# Nanobody variants against a cyanobacterial phosphoglycerate mutase

The target was phosphoglycerate mutase from Cyanophyceae.

Target sequence: MGQTVWIARHGIRLDFVNPAWLKTAERFYDSPLSVDGFKQAQALGRYLKGKEVVHIFCSPFLRTVQTAHCIAEILDLQVKVESGLSEFLFPLWLPPGAEEFSIEKLAVLFPRIDQKYTSFVRAKYPEITLQQIRERAGNTADNLVKHFSETILIVGHEASVVGAVQGLVNQVPSLNASKLCCLFKVVQSDLEWNLENHDYTPNPEGDSSHLPLTYYRNHLKRRLQTIWD

Starting nanobody, numbered sequentially: DVQLVESGGGLVQPGGSLRLSCAASGFTLSDYDMGWFRQAPGKEREFIGAIAWHSDFIFYAISEKGRFTISRDNSKNTLYLQMNSLRPEDTAVYYCAKDNATLDRDDPGFAYWGQGTLVTVSS

Co-folded model of the target and the binder:
Amino acid sequence: MGQTVWIARHGIRLDFVNPAWLKTAERFYDSPLSVDGFKQAQALGRYLKGKEVVHIFCSPFLRTVQTAHCIAEILDLQVKVESGLSEFLFPLWLPPGAEEFSIEKLAVLFPRIDQKYTSFVRAKYPEITLQQIRERAGNTADNLVKHFSETILIVGHEASVVGAVQGLVNQVPSLNASKLCCLFKVVQSDLEWNLENHDYTPNPEGDSSHLPLTYYRNHLKRRLQTIWD
Amino acid sequence: DVQLVESGGGLVQPGGSLRLSCAASGFTLSDYDMGWFRQAPGKEREFIGAIAWHSDFIFYAISEKGRFTISRDNSKNTLYLQMNSLRPEDTAVYYCAKDNATLDRDDPGFAYWGQGTLVTVSS
């Protein structure tokens, strides 16, 4: 029997549903989950119960740590924070230093964090192209499966989720990771990795078509411009 | 069909100026972050700068600040790169690029490229 790797995007972000949060937030680039985002994470944890997940890895960004921690509480597991799963470090979206984190400070807020785990891949600011983040995430997934043989869960961002799948699966067709809390299942058989169909569908569907994303993006750009001026 | 067509390249003397154009079709240019890149022979593609969607926010690579100016004309669906005080080391193929991200911005990144336009700076 080959290894199973579950790969999920974080739940609905607070800054997407309440962009006013951006006006006063210190780490405006590091949004927490919304209430519905927490509900999505809990639903994903219930779906994964009984799927024999042994290890959970996540990006150091708050929304991914929160998603992974909700799942870990349901599965009675620890969370391993992995820098290689970080968000795209693009200067029009994130300032320098957004990739930095303190495992000690995170562990105060998230008691299931495994403080002995050390990242395999360091995310380095800046990244300009999608290929850069996808290669980083793919290298990260490759390192994880080389060092952990049990069923694992990876929690990341849209681009790092795609990169993780592409780093494992040869010749992946067009991959859509746009839905919040979407889930992919990748299974190894005969030393080859295959993307499988599965029956999980994120719920609630974050209908971002009616979210104030224009307002969000304008506020984000204003915060970023003061850093770059 | 997304297409980006760069033009305006050519031979120019050191200290000269050149304006490159990137004509976009298949999408509304102002709805996306747009960028300029270049690639000199035998080197990796280099980021020049980017202009944010629906905004006057422009980010430049530090080395190009002050000599190069990015702008757009929404009525022509065209992105521009004004290059001044050109040097022989600016010789490269210049590319414009479109951000992959939709209004759901959680997947930003330049994924669509034009064919490029050659700029040669020599005496």

All structures and binding effects described here were computed, not measured.

## Position 33 in CDR1

Round 1 tested Asp33Glu + Asp104Gly. The binder's Asp33 touched target Leu92, hydrogen-bonded to Trp93 and formed a salt bridge with Lys221, while its Asp104 paired with target Arg9. Binding was expected to stay level with the starting design, which remained the current lead. Glu33 lay against target Phe90 and Leu92, and Gly104 grazed Trp93, suggesting that neither salt bridge was essential.

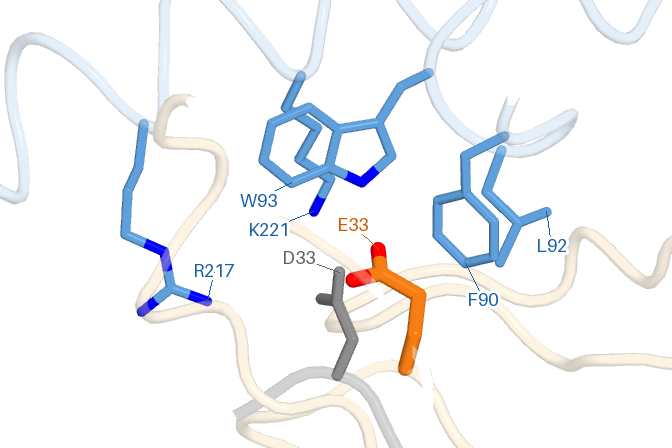
Asp33Glu beside target Leu92, Trp93 and Lys221, with the old side chain gray, the new one orange and target residues blue. Only one of the repeated predictions is pictured each time, with dashes for its possible hydrogen bonds; the discussion ignores those that don't recur across predictions.

Round 2 tried Asp33Leu, replacing the same aspartate beside target Leu92, Trp93 and Lys221. The substitution was predicted to hurt binding severely. No reliable pose emerged, so contacts could not explain the loss, though the tolerance of glutamate suggested a preference for polar or acidic residues.

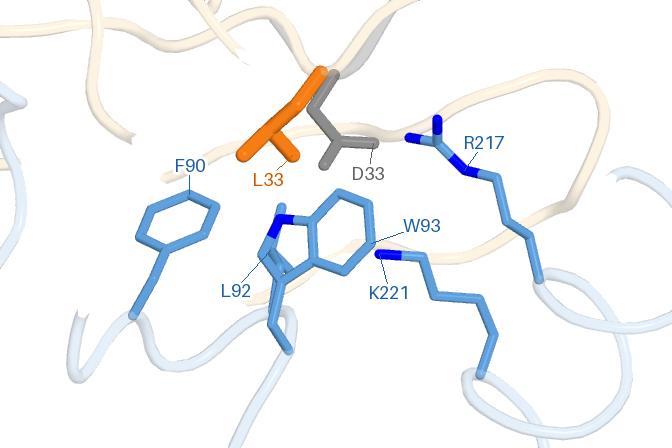
Asp33Leu, overlaid on the earlier pose, near target Leu92, Trp93 and Lys221.

## The CDR2 and CDR3 loops

Round 3 tested Phe57Tyr + Asp107Tyr. Phe57 touched target Leu92, Gln225 and Trp228, while Asp107 paired with target Arg134 but pressed against the like-charged Glu158. The variant was modelled to grip more firmly and became the current lead. Tyr57 still met Leu92 and Trp228, and Tyr107 reached target Phe88, Trp93 and Leu130. Reduced repulsion and added hydrophobic contact plausibly helped, although neither substitution was tested alone.

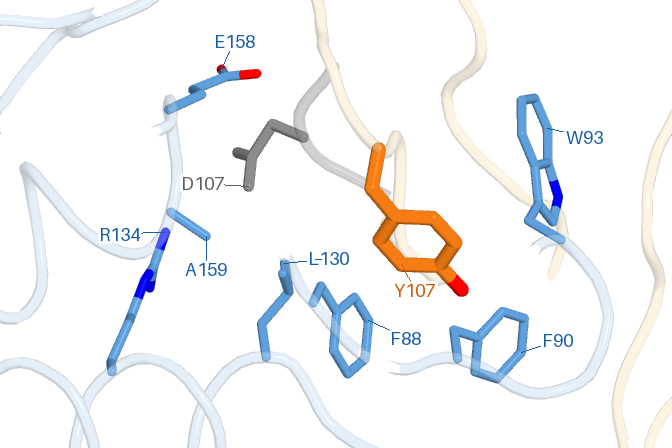
Asp107Tyr among target Phe88, Trp93, Leu130, Arg134 and Glu158.

Round 4 introduced Tyr57Lys + Pro108Gly. Tyr57 rested on target Leu92 and Trp228, and Pro108 on target Trp93. Binding was expected to hold steady, and the lead was kept. Lys57 retained Trp228 and formed a salt bridge with target Asp229, while Gly108 made only glancing contacts. The new charge pair may have offset lost packing.

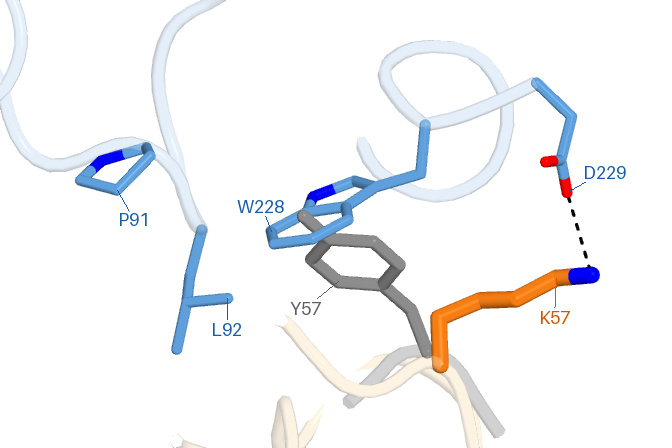
Tyr57Lys near target Leu92, Trp228 and Asp229.

Round 5 examined Asp104Trp + Tyr107Ser. The backbone of Asp104 hydrogen-bonded to target Arg9, and Tyr107 touched target Phe88, Trp93 and Leu130. The pair was predicted to be neutral and was not adopted. Trp104 met target Phe16 and Tyr216, and Ser107 hydrogen-bonded to the backbone of target Ala159, perhaps compensating for the missing tyrosine ring.

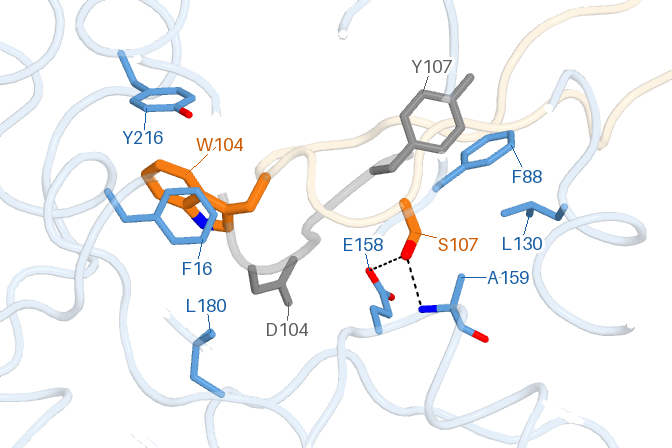
Asp104Trp + Tyr107Ser with target Phe16, Phe88, Ala159 and Tyr216.

Round 6 tested His54Asp + Tyr57Met. His54 touched target Lys221, Leu224 and Trp228 and made hydrogen bonds with Leu92 and Gln225, while Tyr57 lay on Leu92 and Trp228. The computed grip was far weaker than the lead's. The pose shifted, with Asp54 scarcely reaching Lys221, although Met57 contacted Leu92, Leu224 and Trp228. Loss of the histidine's contacts was a possible cause, but the two effects could not be separated.

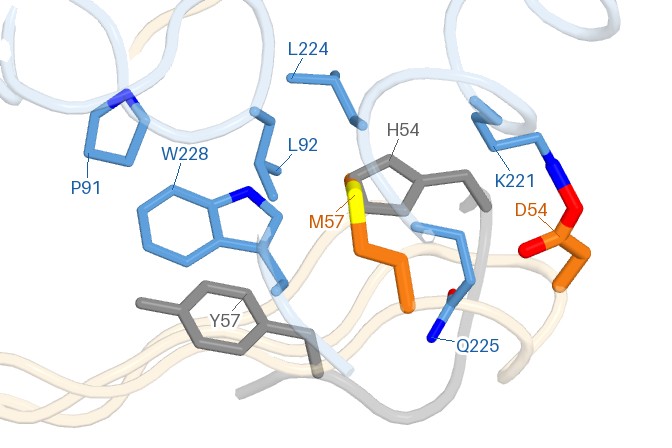
His54Asp + Tyr57Met near target Leu92, Lys221, Leu224 and Trp228.

## CDR3 between the target helix and the arginine cluster

Round 7 tried Ala101Trp, where alanine only brushed target Leu213 and Arg217. Binding was expected to increase, and the variant became the current lead. Trp101 lay against target Trp93 and the helix residues Tyr216, Arg217 and Leu220. The larger side chain probably reached surface that a methyl group could not.

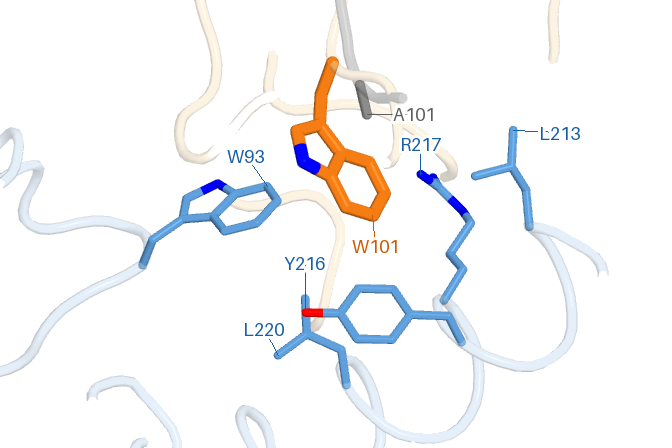
Ala101Trp beside target Trp93, Tyr216, Arg217 and Leu220.

Round 8 tested Asp104Gly alone, at a residue whose backbone hydrogen-bonded to target Arg9. The change was predicted to hurt binding and was set aside. Gly104 kept that bond, so the contacts offered no clear explanation. Glycine may have made the loop more flexible.

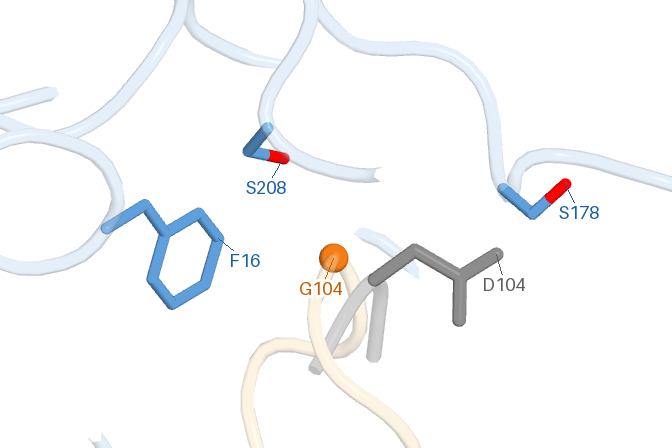
Asp104Gly near target Phe16, Ser178 and Ser208.

Round 9 introduced Trp101Val + Asp106Glu. Trp101 touched target Trp93, Tyr216, Arg217 and Leu220, while Asp106 paired with target Arg9 and Arg13 and hydrogen-bonded to His10. This binder was modelled to hold less firmly than the lead. Val101 retained only Trp93 and Arg217. Glu106 added a salt bridge to target Arg63 but pressed against the acidic Glu87. Either reduced packing or charge crowding could have been responsible.

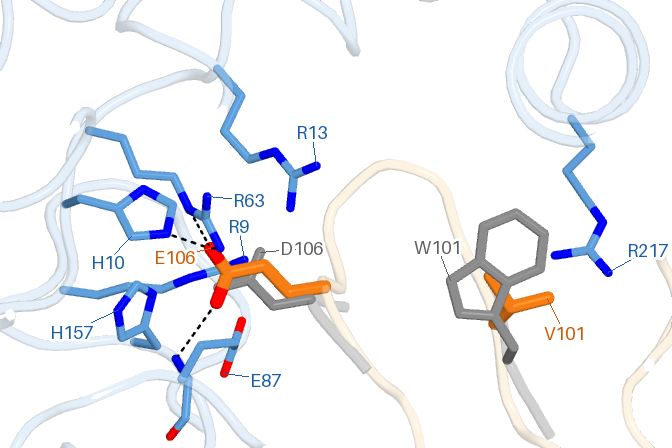
Trp101Val + Asp106Glu with target Arg9, Arg13, Arg63, Glu87 and Arg217.

Round 10 examined Leu103Val, at a contact with target Leu213. Expected binding stayed about level, and the lead was unchanged. Valine also reached Leu213, so the shorter hydrophobic side chain apparently sufficed.

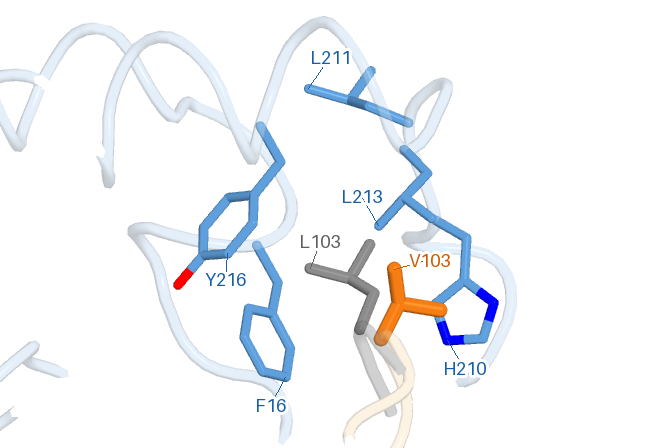
Leu103Val near target Leu211, Leu213 and Tyr216.

Round 11 tested His54Leu + Asp106Ser. His54 linked target Leu92 with the helix from Lys221 to Trp228, and Asp106 engaged target Arg9, His10 and Arg13. The pair was predicted to hurt binding greatly and was dropped. Leu54 contacted only Lys221, and Ser106 only target Phe16. Both polar networks were disrupted, and either loss might have dominated.

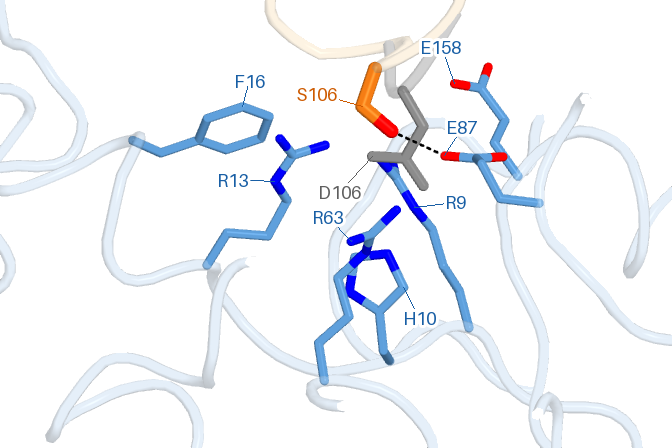
Asp106Ser among target Arg9, His10, Arg13 and Phe16.

## CDR3 at the aromatic patch and its surroundings

Round 12 tried Asp104Gly + Tyr107Val. Asp104 made its backbone bond to target Arg9, and Tyr107 now touched target Phe88, Leu130, Glu158 and Ala159. The variant was computed to grip far more firmly and became the current lead. Gly104 kept the bond, Val107 nestled among target Glu87, Phe88, Phe90, Trp93 and Leu94, and the binder's Asp106 gained a salt bridge to target Arg63.

Because Asp104Gly alone had been unfavorable in the same lead, the gain pointed to valine, at least alongside Gly104. Its compact, branched side chain probably fitted this largely aromatic patch better than tyrosine did.

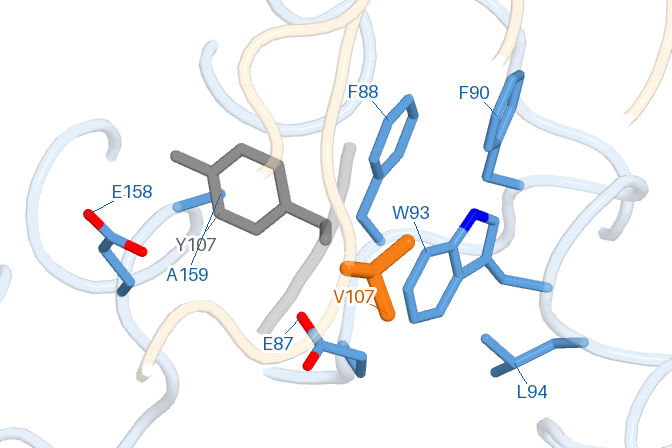
Tyr107Val among target Glu87, Phe88, Phe90, Trp93 and Leu94.

Round 13 introduced Trp101Gln + Asp106Trp. Trp101 touched target Trp93, Leu213, Tyr216 and Arg217, while Asp106 paired with target Arg9, Arg13 and Arg63. Binding was expected to fall sharply, so the lead stood. Gln101 touched Trp93 and hydrogen-bonded to Arg217. Trp106 met target Arg13, Phe16, Trp93, Leu94 and Leu220 but could form no salt bridges, and the binder's Val107 lost several contacts. The added packing seemed a poor exchange for charge pairing.

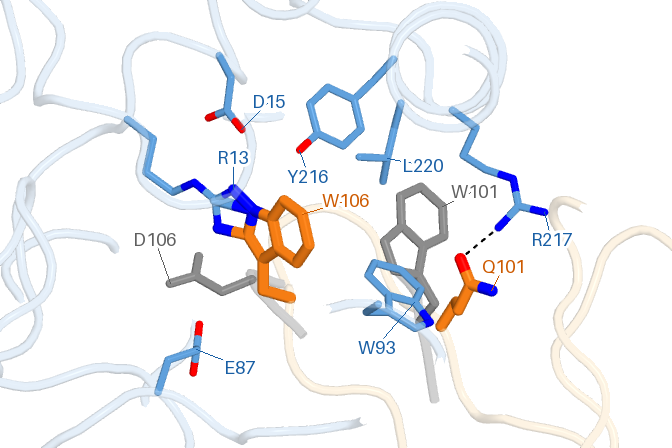
Trp101Gln + Asp106Trp with target Arg13, Trp93, Arg217 and Leu220.

Round 14 tested Trp101Gln alone, removing the same ring from target Trp93, Leu213, Tyr216 and Arg217. The change was predicted to be neutral and was not carried forward. Gln101 again reached Trp93 and hydrogen-bonded to Arg217, perhaps making up for lost packing. This implicated Asp106Trp in the previous round's decline.

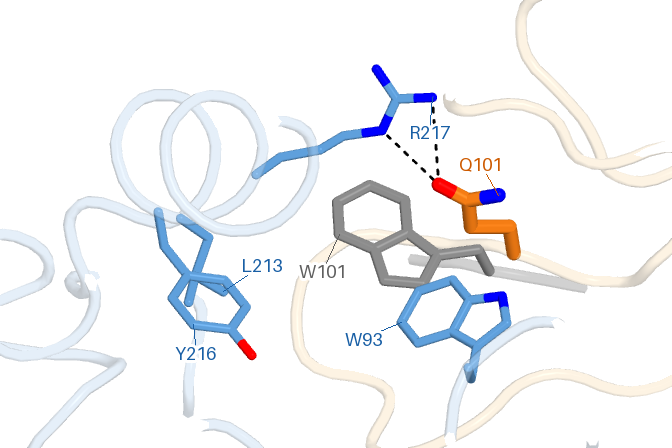
Trp101Gln beside target Trp93, Leu213, Tyr216 and Arg217.

Round 15 examined Val107Tyr + Pro108Gly. Val107 occupied the target's aromatic patch, and Pro108 touched target Trp93. The modelled grip was much weaker than the lead's. Tyr107 met only target Phe88, Gly108 skimmed target Leu130, and the binder's Asp106 lost its bridge to target Arg63. A poorer fit for tyrosine agreed with rounds 8 and 12, although removing proline may have contributed.

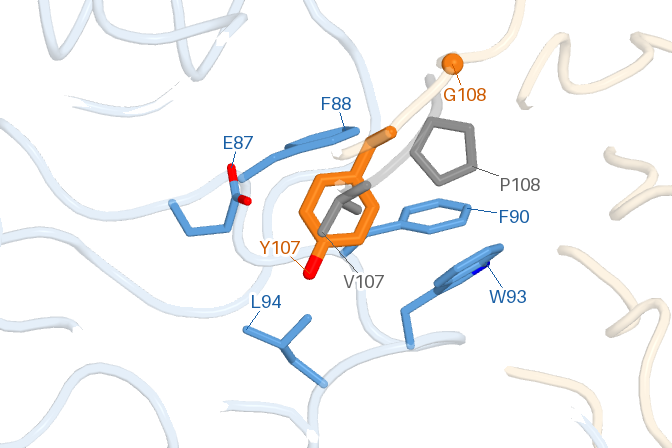
Val107Tyr + Pro108Gly near target Phe88, Phe90, Trp93 and Leu94.

Round 16 tried Asp106Glu alone. Asp106 engaged target Arg9, His10, Arg13 and Arg63, close to Glu87. Binding was expected to decrease steeply, and the lead was retained. Glu106 kept the salt bridges and the hydrogen bond, so the contacts did not explain the loss. Its extra methylene may have strained the fit.

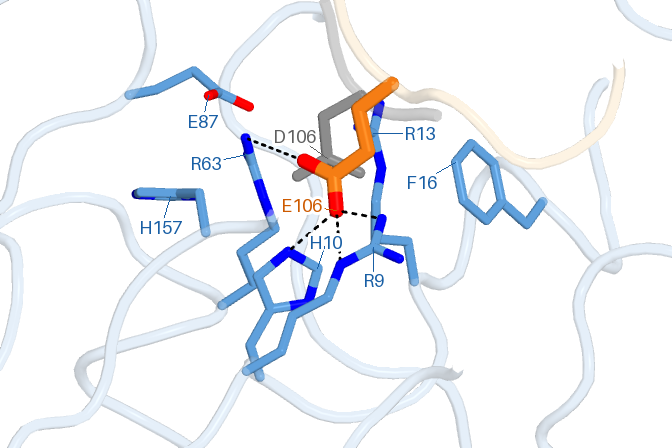
Asp106Glu among target Arg9, His10, Arg13, Arg63 and Glu87.

## The interface as a whole

The best design came from round 12. It carried Phe57Tyr + Ala101Trp + Asp104Gly + Asp107Val relative to the start and was predicted to bind far better, with a confidently modelled interface.

Final sequence: DVQLVESGGGLVQPGGSLRLSCAASGFTLSDYDMGWFRQAPGKEREFIGAIAWHSDYIFYAISEKGRFTISRDNSKNTLYLQMNSLRPEDTAVYYCAKDNWTLGRDVPGFAYWGQGTLVTVSS

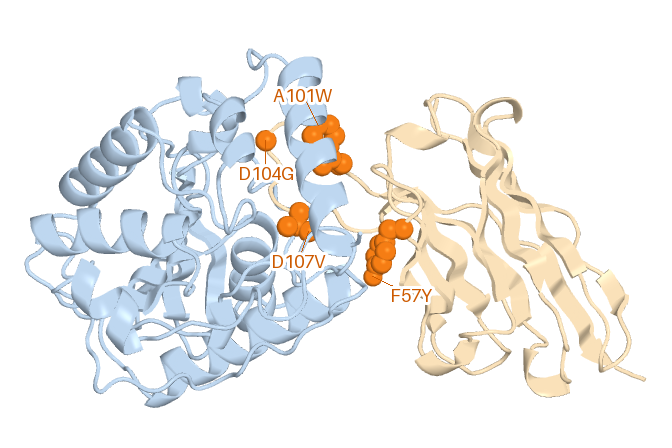
The final complex, with the target pale blue, the binder pale orange and side chains that differ from the start as orange spheres.

The predictions favored a CDR3 with aspartate at position 106, facing target Arg9, Arg13 and Arg63, and compact, hydrophobic valine at 107, against target Phe88, Phe90 and Trp93. At binder position 101 they favored a side chain long enough to engage target Trp93 and Arg217 well, with tryptophan and glutamine about equal. Position 103 accepted leucine or valine, and Gly104 was carried along without any demonstrated benefit of its own.

Outside CDR3, the favored model placed the binder's Trp53, His54 and Tyr57 along the target helix from Arg217 to Trp228, and an acidic residue at 33 beside target Leu92. The predictions argued against leucine at 33, a return to tyrosine at 107 and every replacement tried for Asp106, even glutamate. They also suggested keeping His54, although it was only ever changed together with another residue.